Mutations in a nanobody against a bacterial YbbR-like domain

The nanobody covered a patch of strands and neighboring loops on the target, a bacterial YbbR-like domain-containing protein. This surface mixed aromatic and aliphatic side chains with glycines and charged groups. All structures and effects described here came from calculations on the interface, and none from experiment.

Target sequence: MRVQTNDPDQPVTQIFVTANVLADIEVTPSLLRFGKDLSFAQVTVKSYVDAPVELREIRTDPHLKATVSAQAIPAHGEVVVSAELIKEKIPEFVKGHVGGLVEITTNLESMPTIHIPIWAQKP

Starting nanobody: DVQLVESGGGLVQAGGSLGLSCAASGTLYTLNMRGWYRQAPGKQREMVATSFKGEPPDYADSAKGRFTISRDNAKNTVYLQMNSLKPEDTAVYYCNYYDFRSFRDSGEYWGQGTQVTVSS

Co-folded model of the target and the binder:
């Protein structure tokens, strides 16, 4: 049985049998952070699963567009998830920052949905 | 549903220190951004610091080297340690939690604010 830790002060680390908890999926960096131009952000999604992980559906907030570099993460491989802000769809009430979410559904029972937050901070 | 309570504000002389805390009541998802914002008289609200689990904190230029944000997820609390305070740090300080639990209408919470006044 694998146990995933969500302790914010410790990254998810592979644990051999007794000491460390393995994550099946690792998102690096842990959120899509947009820079000053508010146009584009990327993360790498790595799999530690011995079989391909199917990426089924991408769901986003209306102000986001997201794409994946492949429709499956190869066994012990990775894909890139890219996001763009659709600036005209950002709610008018947002003050100083823009948040949102990219969700990717999978065939993996331990992580049926990969949640990738987005953040854009106005300087 | 979720309520934020700031504490730790007050009056302090220039060069002094204050620690702010902000506790959330209610249920949060594990993925949340916590931050401190401030608004001085006649100015727009501005970011001071933000914290996301697993990432380095982000600071406004005016705060770097003097302020430290930290969080305690077990207590649903975010802190701002403010050192070497200057009169221009005088403002109402607001905590903000952004909870990434669902699309659009969930998860952004603001405190009512706490006054920080730095006398020269």
């Amino acid at each position: 049985m694998r146990v995933q830790t969500n302790d914010p002060d410790q990254p998810v680390t592979q644990i051999f049998v007794t000491a460390n908890v393995l994550a099946d999926i690792e998102v690096t960096p842990s959120l899509l952070r947009f820079g000053k131009d508010l146009s584009f952000a990327q993360v790498t999604v790595k799999s530690y699963v011995d079989a391909p992980v199917e990426l089924r559906e991408i769901r986003t907030d209306p102000h986001l567009k997201a794409t994946v570099s492949a429709q499956a993460i190869p066994a012990h491989g990775e894909v890139v998830v890219s996001a763009e802000l659709i600036k005209e769809k950002i709610p008018e009430f947002v003050k100083g920052h823009v948040g949102g979410l990219v969700e990717i559904t999978t065939n993996l029972e331990s992580m049926p949905t990969i949640h990738i937050p987005i953040w854009a901070q106005k300087p | 549903d979720v309520q934020l309570v700031e504490s730790g504000g007050g009056l302090v002389q220039a060069g002094g220190s204050l620690g702010l805390s902000c506790a959330a009541s209610g249920t949060l998802y594990t993925l949340n951004m916590r931050g401190w914002y401030r608004q001085a008289p006649g100015k727009q609200r501005e970011m001071v610091a933000t914290s996301f689990k697993g990432e380095p904190p982000d600071y406004a230029d005016s705060a770097k080297g003097r302020f430290t944000i930290s969080r305690d997820n077990a207590k649903n609390t975010v802190y701002l340690q403010m050192n070497s305070l200057k009169p221009e740090d005088t403002a109402v300080y607001y905590c903000n939690y952004y909870d990434f639990r669902s699309f659009r209408d969930s998860g952004e919470y603001w405190g009512q604010g706490t006054q920080v006044t730095v006398s020269s």

Numbering runs sequentially along each chain, without an antibody scheme. Each mutant was built from, and compared with, the best design so far, called the working design.

The first mutation was Thr50 to Lys in CDR2, where the threonine only grazed the target's Gln121. The mutant was predicted to bind far worse and was dropped. It had no reliable docked structure, but a long, charged side chain may have been hard to accommodate in the threonine's space.

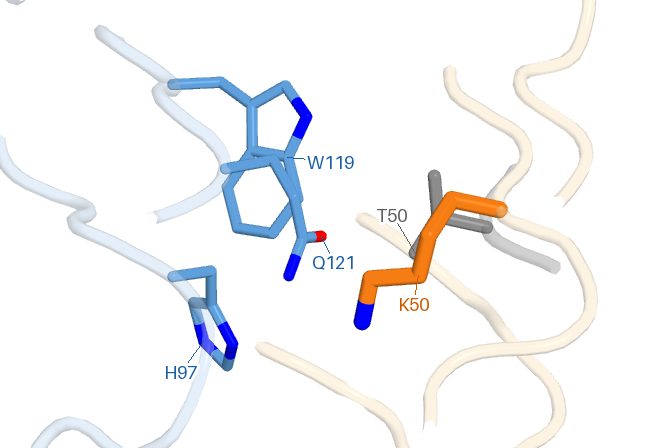
Thr50 to Lys near the target's His97, Trp119 and Gln121, with the old side chain gray, the new one orange and target residues blue. Throughout, dashed lines are the polar contacts of just the one model drawn; the text follows the consensus of the predictions, so the two can differ.

In CDR1, the nanobody's Leu31, which rested against the target's Pro117, was changed to Ala. By the score this was far inferior, and the model could not place the binder with confidence. Alanine was probably too short to cover the nonpolar proline ring.

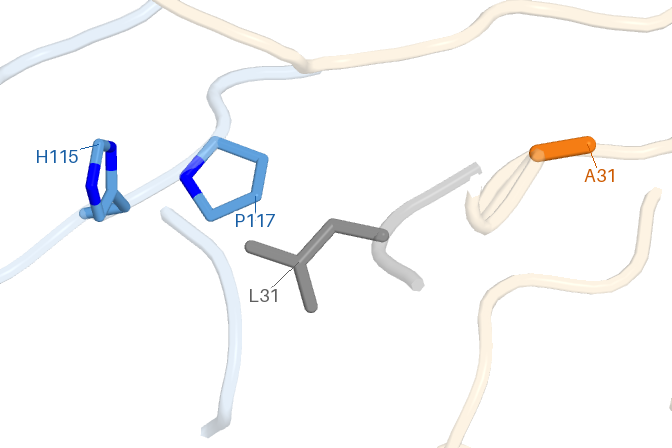
Leu31 to Ala, laid onto the earlier design's pose, with the target's His115 and Pro117.

Another mutant combined Leu31 to Phe, at that same Pro117 contact, with Gly54 to Tyr, at a CDR2 position that had no consistent contact. Predicted binding was much worse, and no dependable complex emerged. Phenylalanine may have crowded the proline, or CDR2 may have needed the backbone freedom of glycine; the pair could not separate these explanations.

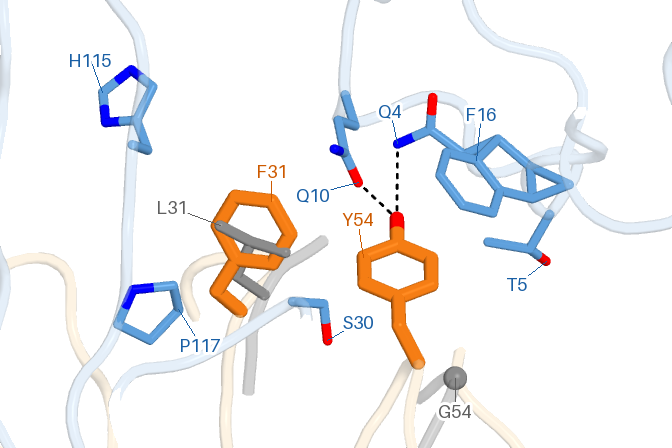
Leu31 to Phe and Gly54 to Tyr, with target residues including Ser30, His115 and Pro117.

Lys53 to Ser was then paired with Phe103 to Pro. The lysine, in CDR2, brushed the target's Ser30, while the phenylalanine, in CDR3, lay against its Arg59, Asp61, Leu101 and Glu103. This mutant was far inferior by the score, with an uncertain binding mode. Proline both removes an aromatic ring and restricts the backbone, but neither mutation could be blamed individually.

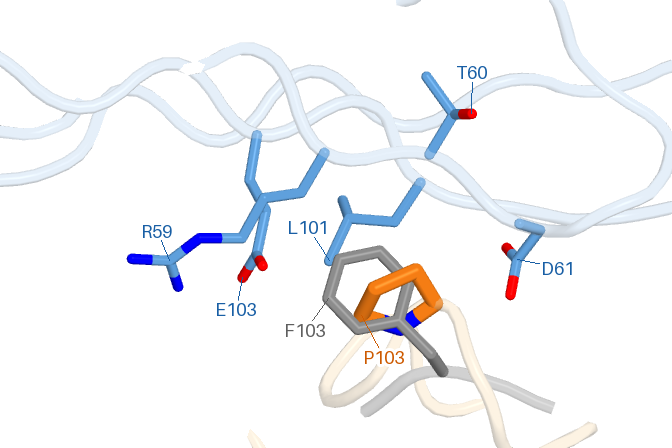
Phe103 to Pro beside the target's Arg59, Thr60, Asp61, Leu101 and Glu103.

Phe52 to Ile altered a CDR2 residue that sat against the target's Ser30, Leu31 and Pro117. The result was predicted to bind much worse and gave no trustworthy pose. Since isoleucine is also hydrophobic, the site probably depended on the reach and flat shape of the ring.

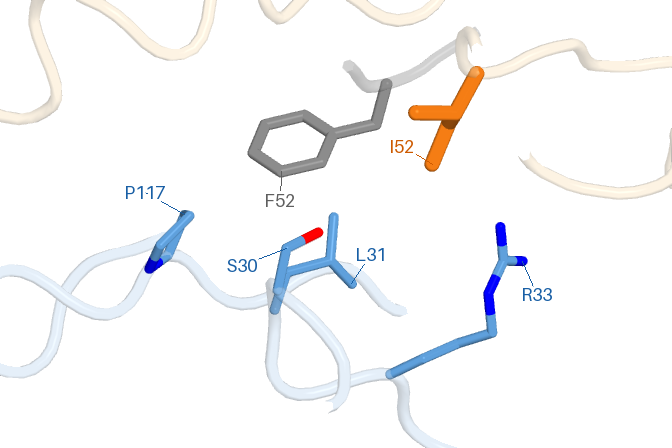
Phe52 to Ile among the target's Ser30, Leu31, Arg33 and Pro117.

Lys53, with its marginal contact to the target's Ser30, was next changed to Arg. Predicted binding was about the same, so the starting sequence remained the working design. Arginine kept the charge and only skimmed the target's Asp7, Ile15 and Ser30. Elsewhere, hydrogen bonds appeared from the nanobody's Tyr98 to the target's Gly99 backbone and from its Phe103 backbone to the target's Glu103, without evident benefit.

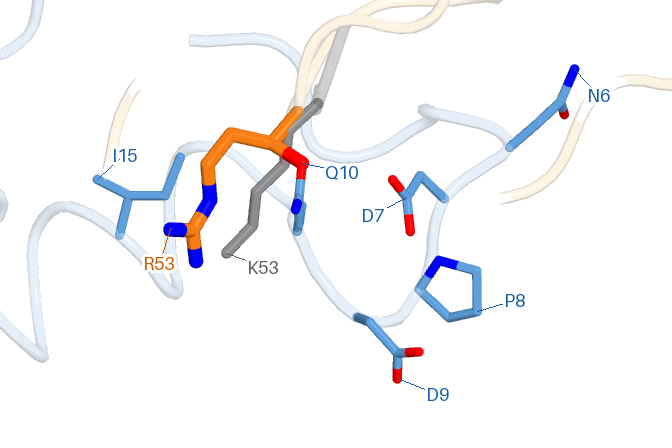
Lys53 to Arg near target residues including Asp7, Asp9 and Ile15.

Glu55 to Phe and Phe103 to Tyr were tested together. Glu55 had hydrogen-bonded to the side chain and backbone of the target's Ser30 and leaned on its Leu31; Phe103 occupied the patch around Arg59 and Leu101. The score put this mutant level with the working design, and it was not kept.

Phe55 gave up the hydrogen bonds and lay against the target's Pro29 and Leu31. Tyr103 touched the target's Arg59, Thr60 and Glu103, with a backbone hydrogen bond to the last, but left Asp61 and Leu101. The nanobody's Phe52 lost Ser30, while its Asp58 packed against Arg33 and its Tyr98 bonded to the Gly99 backbone. Gains and losses may have cancelled.

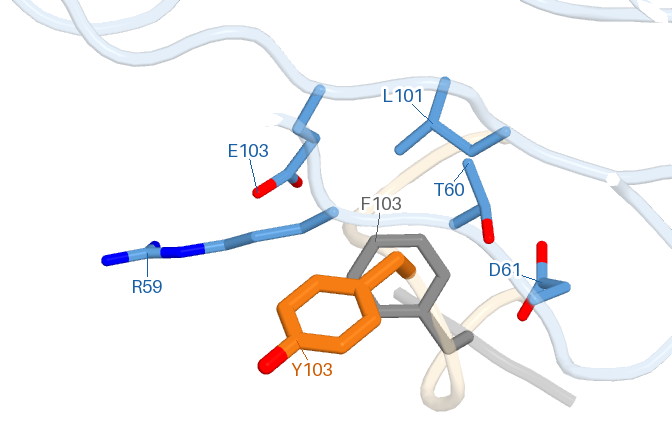
Phe103 to Tyr with the target's Arg59, Thr60, Asp61, Leu101 and Glu103.

Phe52 to Asn returned to the ring that bridged the target's Ser30, Leu31 and Pro117. This mutant was far inferior by the score and could not be docked convincingly. A small polar amide offers little to leucine and proline, and the result, like that for isoleucine, suggested a need for a broad nonpolar face.

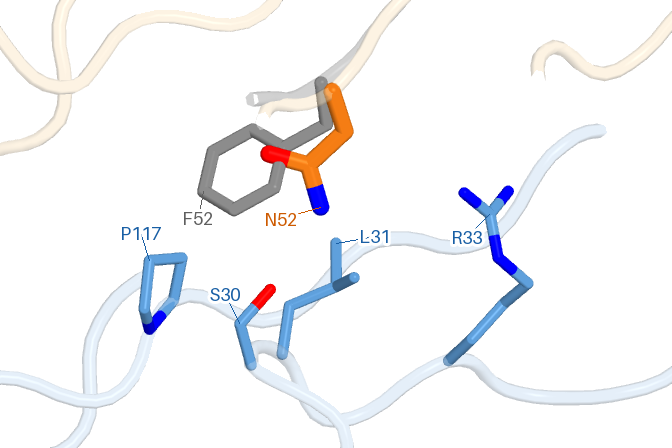
Phe52 to Asn, laid onto the earlier design's pose, with the target's Ser30, Leu31, Arg33 and Pro117.

Thr30 in CDR1, which had no lasting contact with the target, was changed to Asn. This made no real difference to predicted binding and was not carried forward. Asparagine also stayed clear of the target, which probably explained the tolerance, although the nanobody's Glu55 picked up packing against Pro29 and Ser30.

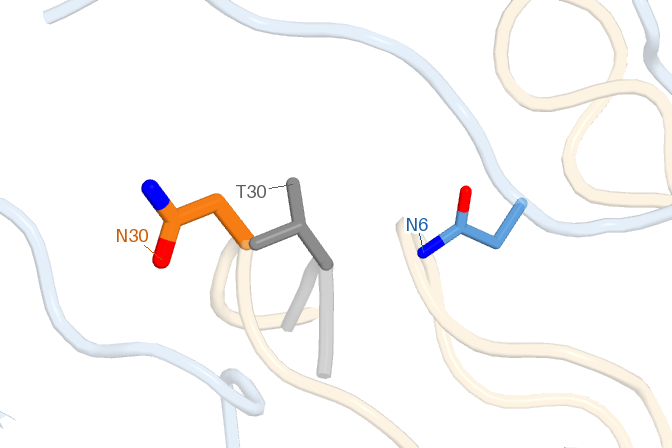
Thr30 to Asn near the target's Asn6.

Asp58 to Trp replaced a CDR2 residue that formed a salt bridge with the target's Arg33. The mutant was neither superior nor inferior by the score, and Asp58 stayed. The indole lay against the target's Leu31 and Arg33, and the nanobody's Glu55 gained contact with Pro29. Aromatic rings pair well with arginine, so this packing plausibly made up for the lost salt bridge.

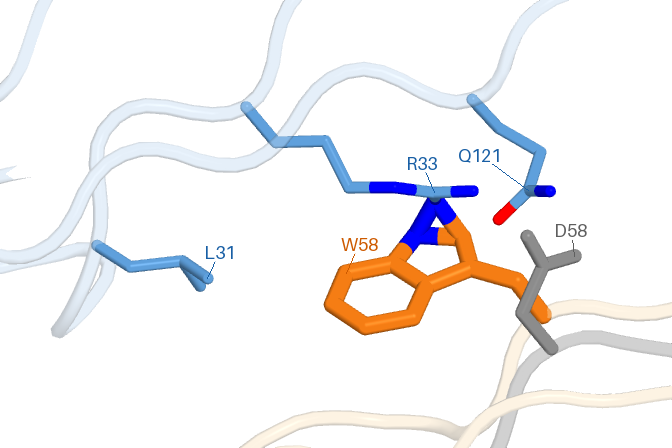
Asp58 to Trp with the target's Leu31, Arg33 and Gln121.

Phe103 to Pro was tried again, now with Arg104 to Gly. The phenylalanine had covered the target's Arg59, Asp61, Leu101 and Glu103, while the arginine made only a glancing contact with Asp61. This mutant was predicted to bind better, and it became the working design with both mutations.

Pro103 nestled against the target's Arg59, Thr60, Asp61 and Glu103, leaving Leu101, and the Gly104 backbone hydrogen-bonded to Asp61. The nanobody's Tyr98 bonded to the Gly99 backbone, and its Met33 gained contact with the target's Leu31 as Glu55 lost it. Proline followed by glycine favors a tight turn, which may have brought the backbone up to Asp61. That would also fit the poor result when proline came with Ser53 and Arg104 was still present, though neither CDR3 mutation was tested alone.

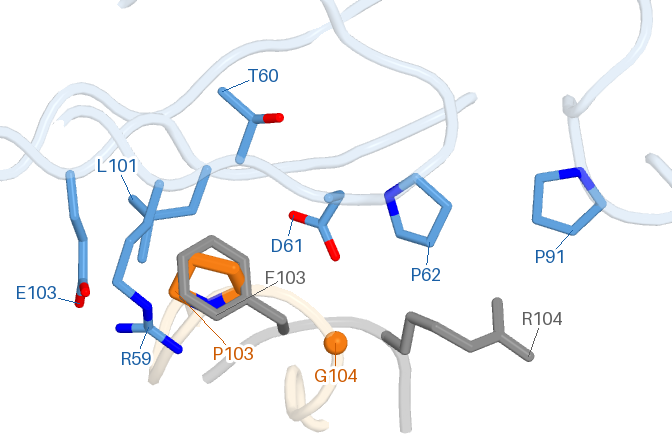
Phe103 to Pro and Arg104 to Gly, with target residues including Arg59, Thr60, Asp61 and Glu103.

On this background, Lys53, still only brushing the target's Ser30, was changed to Asn. Predicted binding was essentially unchanged, and lysine was retained. Asparagine made the same faint contact, suggesting that the positive charge there mattered little.

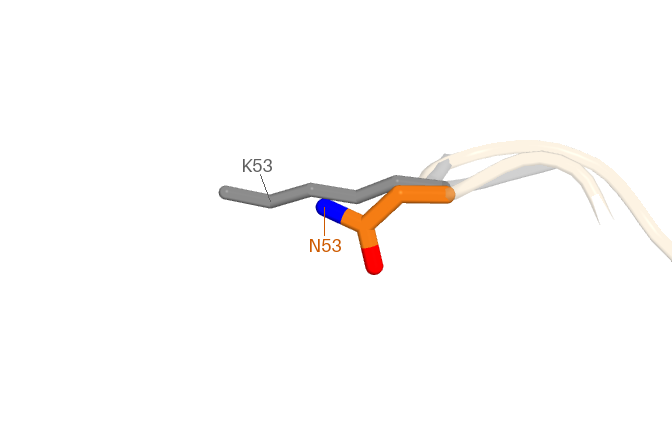
Lys53 to Asn, with no target residue close enough to be drawn.

Phe52 to Thr was combined with Tyr98 to Asp. Phe52 had covered the target's Ser30, Leu31 and Pro117, while Tyr98, in CDR3, lay against Gly99 and Trp119 and hydrogen-bonded to the Gly99 backbone. The mutant was predicted to bind far worse, and its placement was unreliable. Putting a charge against tryptophan could have been costly, but the earlier results at position 52 suggested that losing the phenylalanine might suffice.

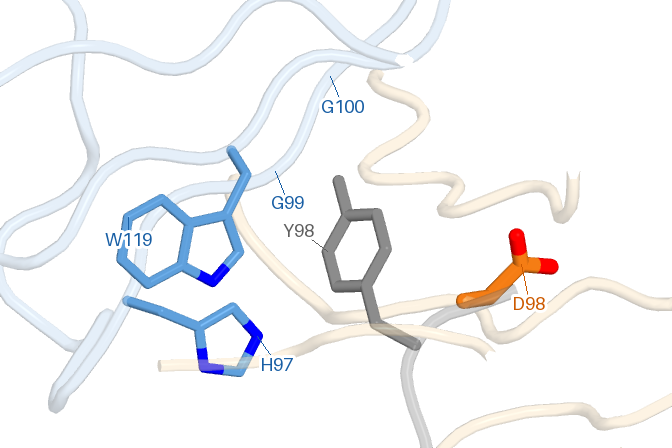
Tyr98 to Asp beside the target's His97, Gly99, Gly100 and Trp119.

Asp58 to Glu lengthened the side chain that paired with the target's Arg33. The two designs were comparable by the score, so aspartate stayed. Glutamate formed the same salt bridge, the flexible arginine presumably accommodating the extra length.

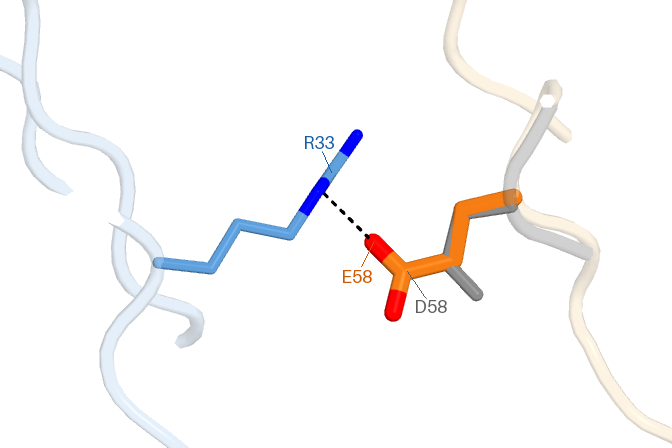
Asp58 to Glu with the target's Arg33.

Ser106, a CDR3 residue with no persistent target contact, was changed to His. The mutant was superior by the score and became the working design. Histidine hydrogen-bonded to the target's Asp61 and fitted against Asp61, Gly100 and Leu101. Its ring probably reached surface that serine could not, supplying a partner for the carboxylate while covering the leucine that position 103 no longer touched.

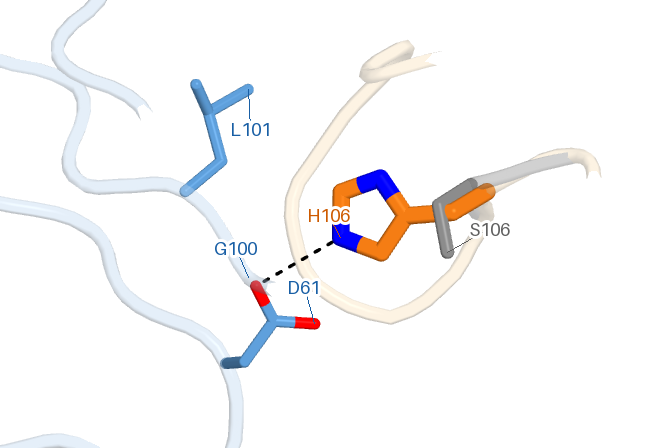
Ser106 to His with the target's Asp61, Gly100 and Leu101.

The best design overall carried Phe103 to Pro, Arg104 to Gly and Ser106 to His. It was predicted to bind far better than the starting nanobody, and its interface was modelled with confidence.

Final nanobody: DVQLVESGGGLVQAGGSLGLSCAASGTLYTLNMRGWYRQAPGKQREMVATSFKGEPPDYADSAKGRFTISRDNAKNTVYLQMNSLKPEDTAVYYCNYYDFRSPGDHGEYWGQGTQVTVSS

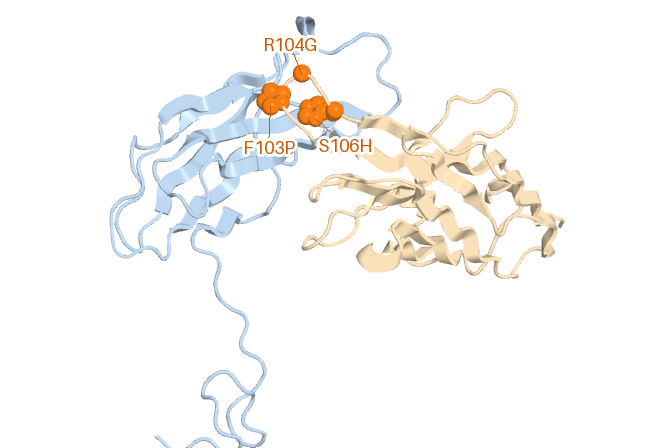
The final complex, with the target pale blue, the nanobody pale orange and the side chains that differ from the start as orange spheres.

Taken together, the predictions favored well-fitted nonpolar cover over the target's Pro117 and Trp119. The nanobody supplied this with leucine at 31 and phenylalanine at 52, alongside Met33, Tyr98 and Phe100. Its Tyr37, Glu108 and Trp110 surrounded the target's His97, and its Met47 met Gln121, though these contacts and those of Met33 and Phe100 were never tested by mutation.

Around the target's Asp61, the predictions favored Pro103 and Gly104 as a pair, with a hydrogen-bonding histidine ring at 106. The target's Arg33 accepted either an acid or tryptophan at nanobody position 58, and positions 30 and 53 tolerated the polar replacements tested singly. They disfavored lysine at 50, shrinking the nanobody's Leu31, and replacing Phe52 with a smaller aliphatic or polar residue. Phe31 with Tyr54, Ser53 with Pro103, and Thr52 with Asp98 were also combinations to avoid.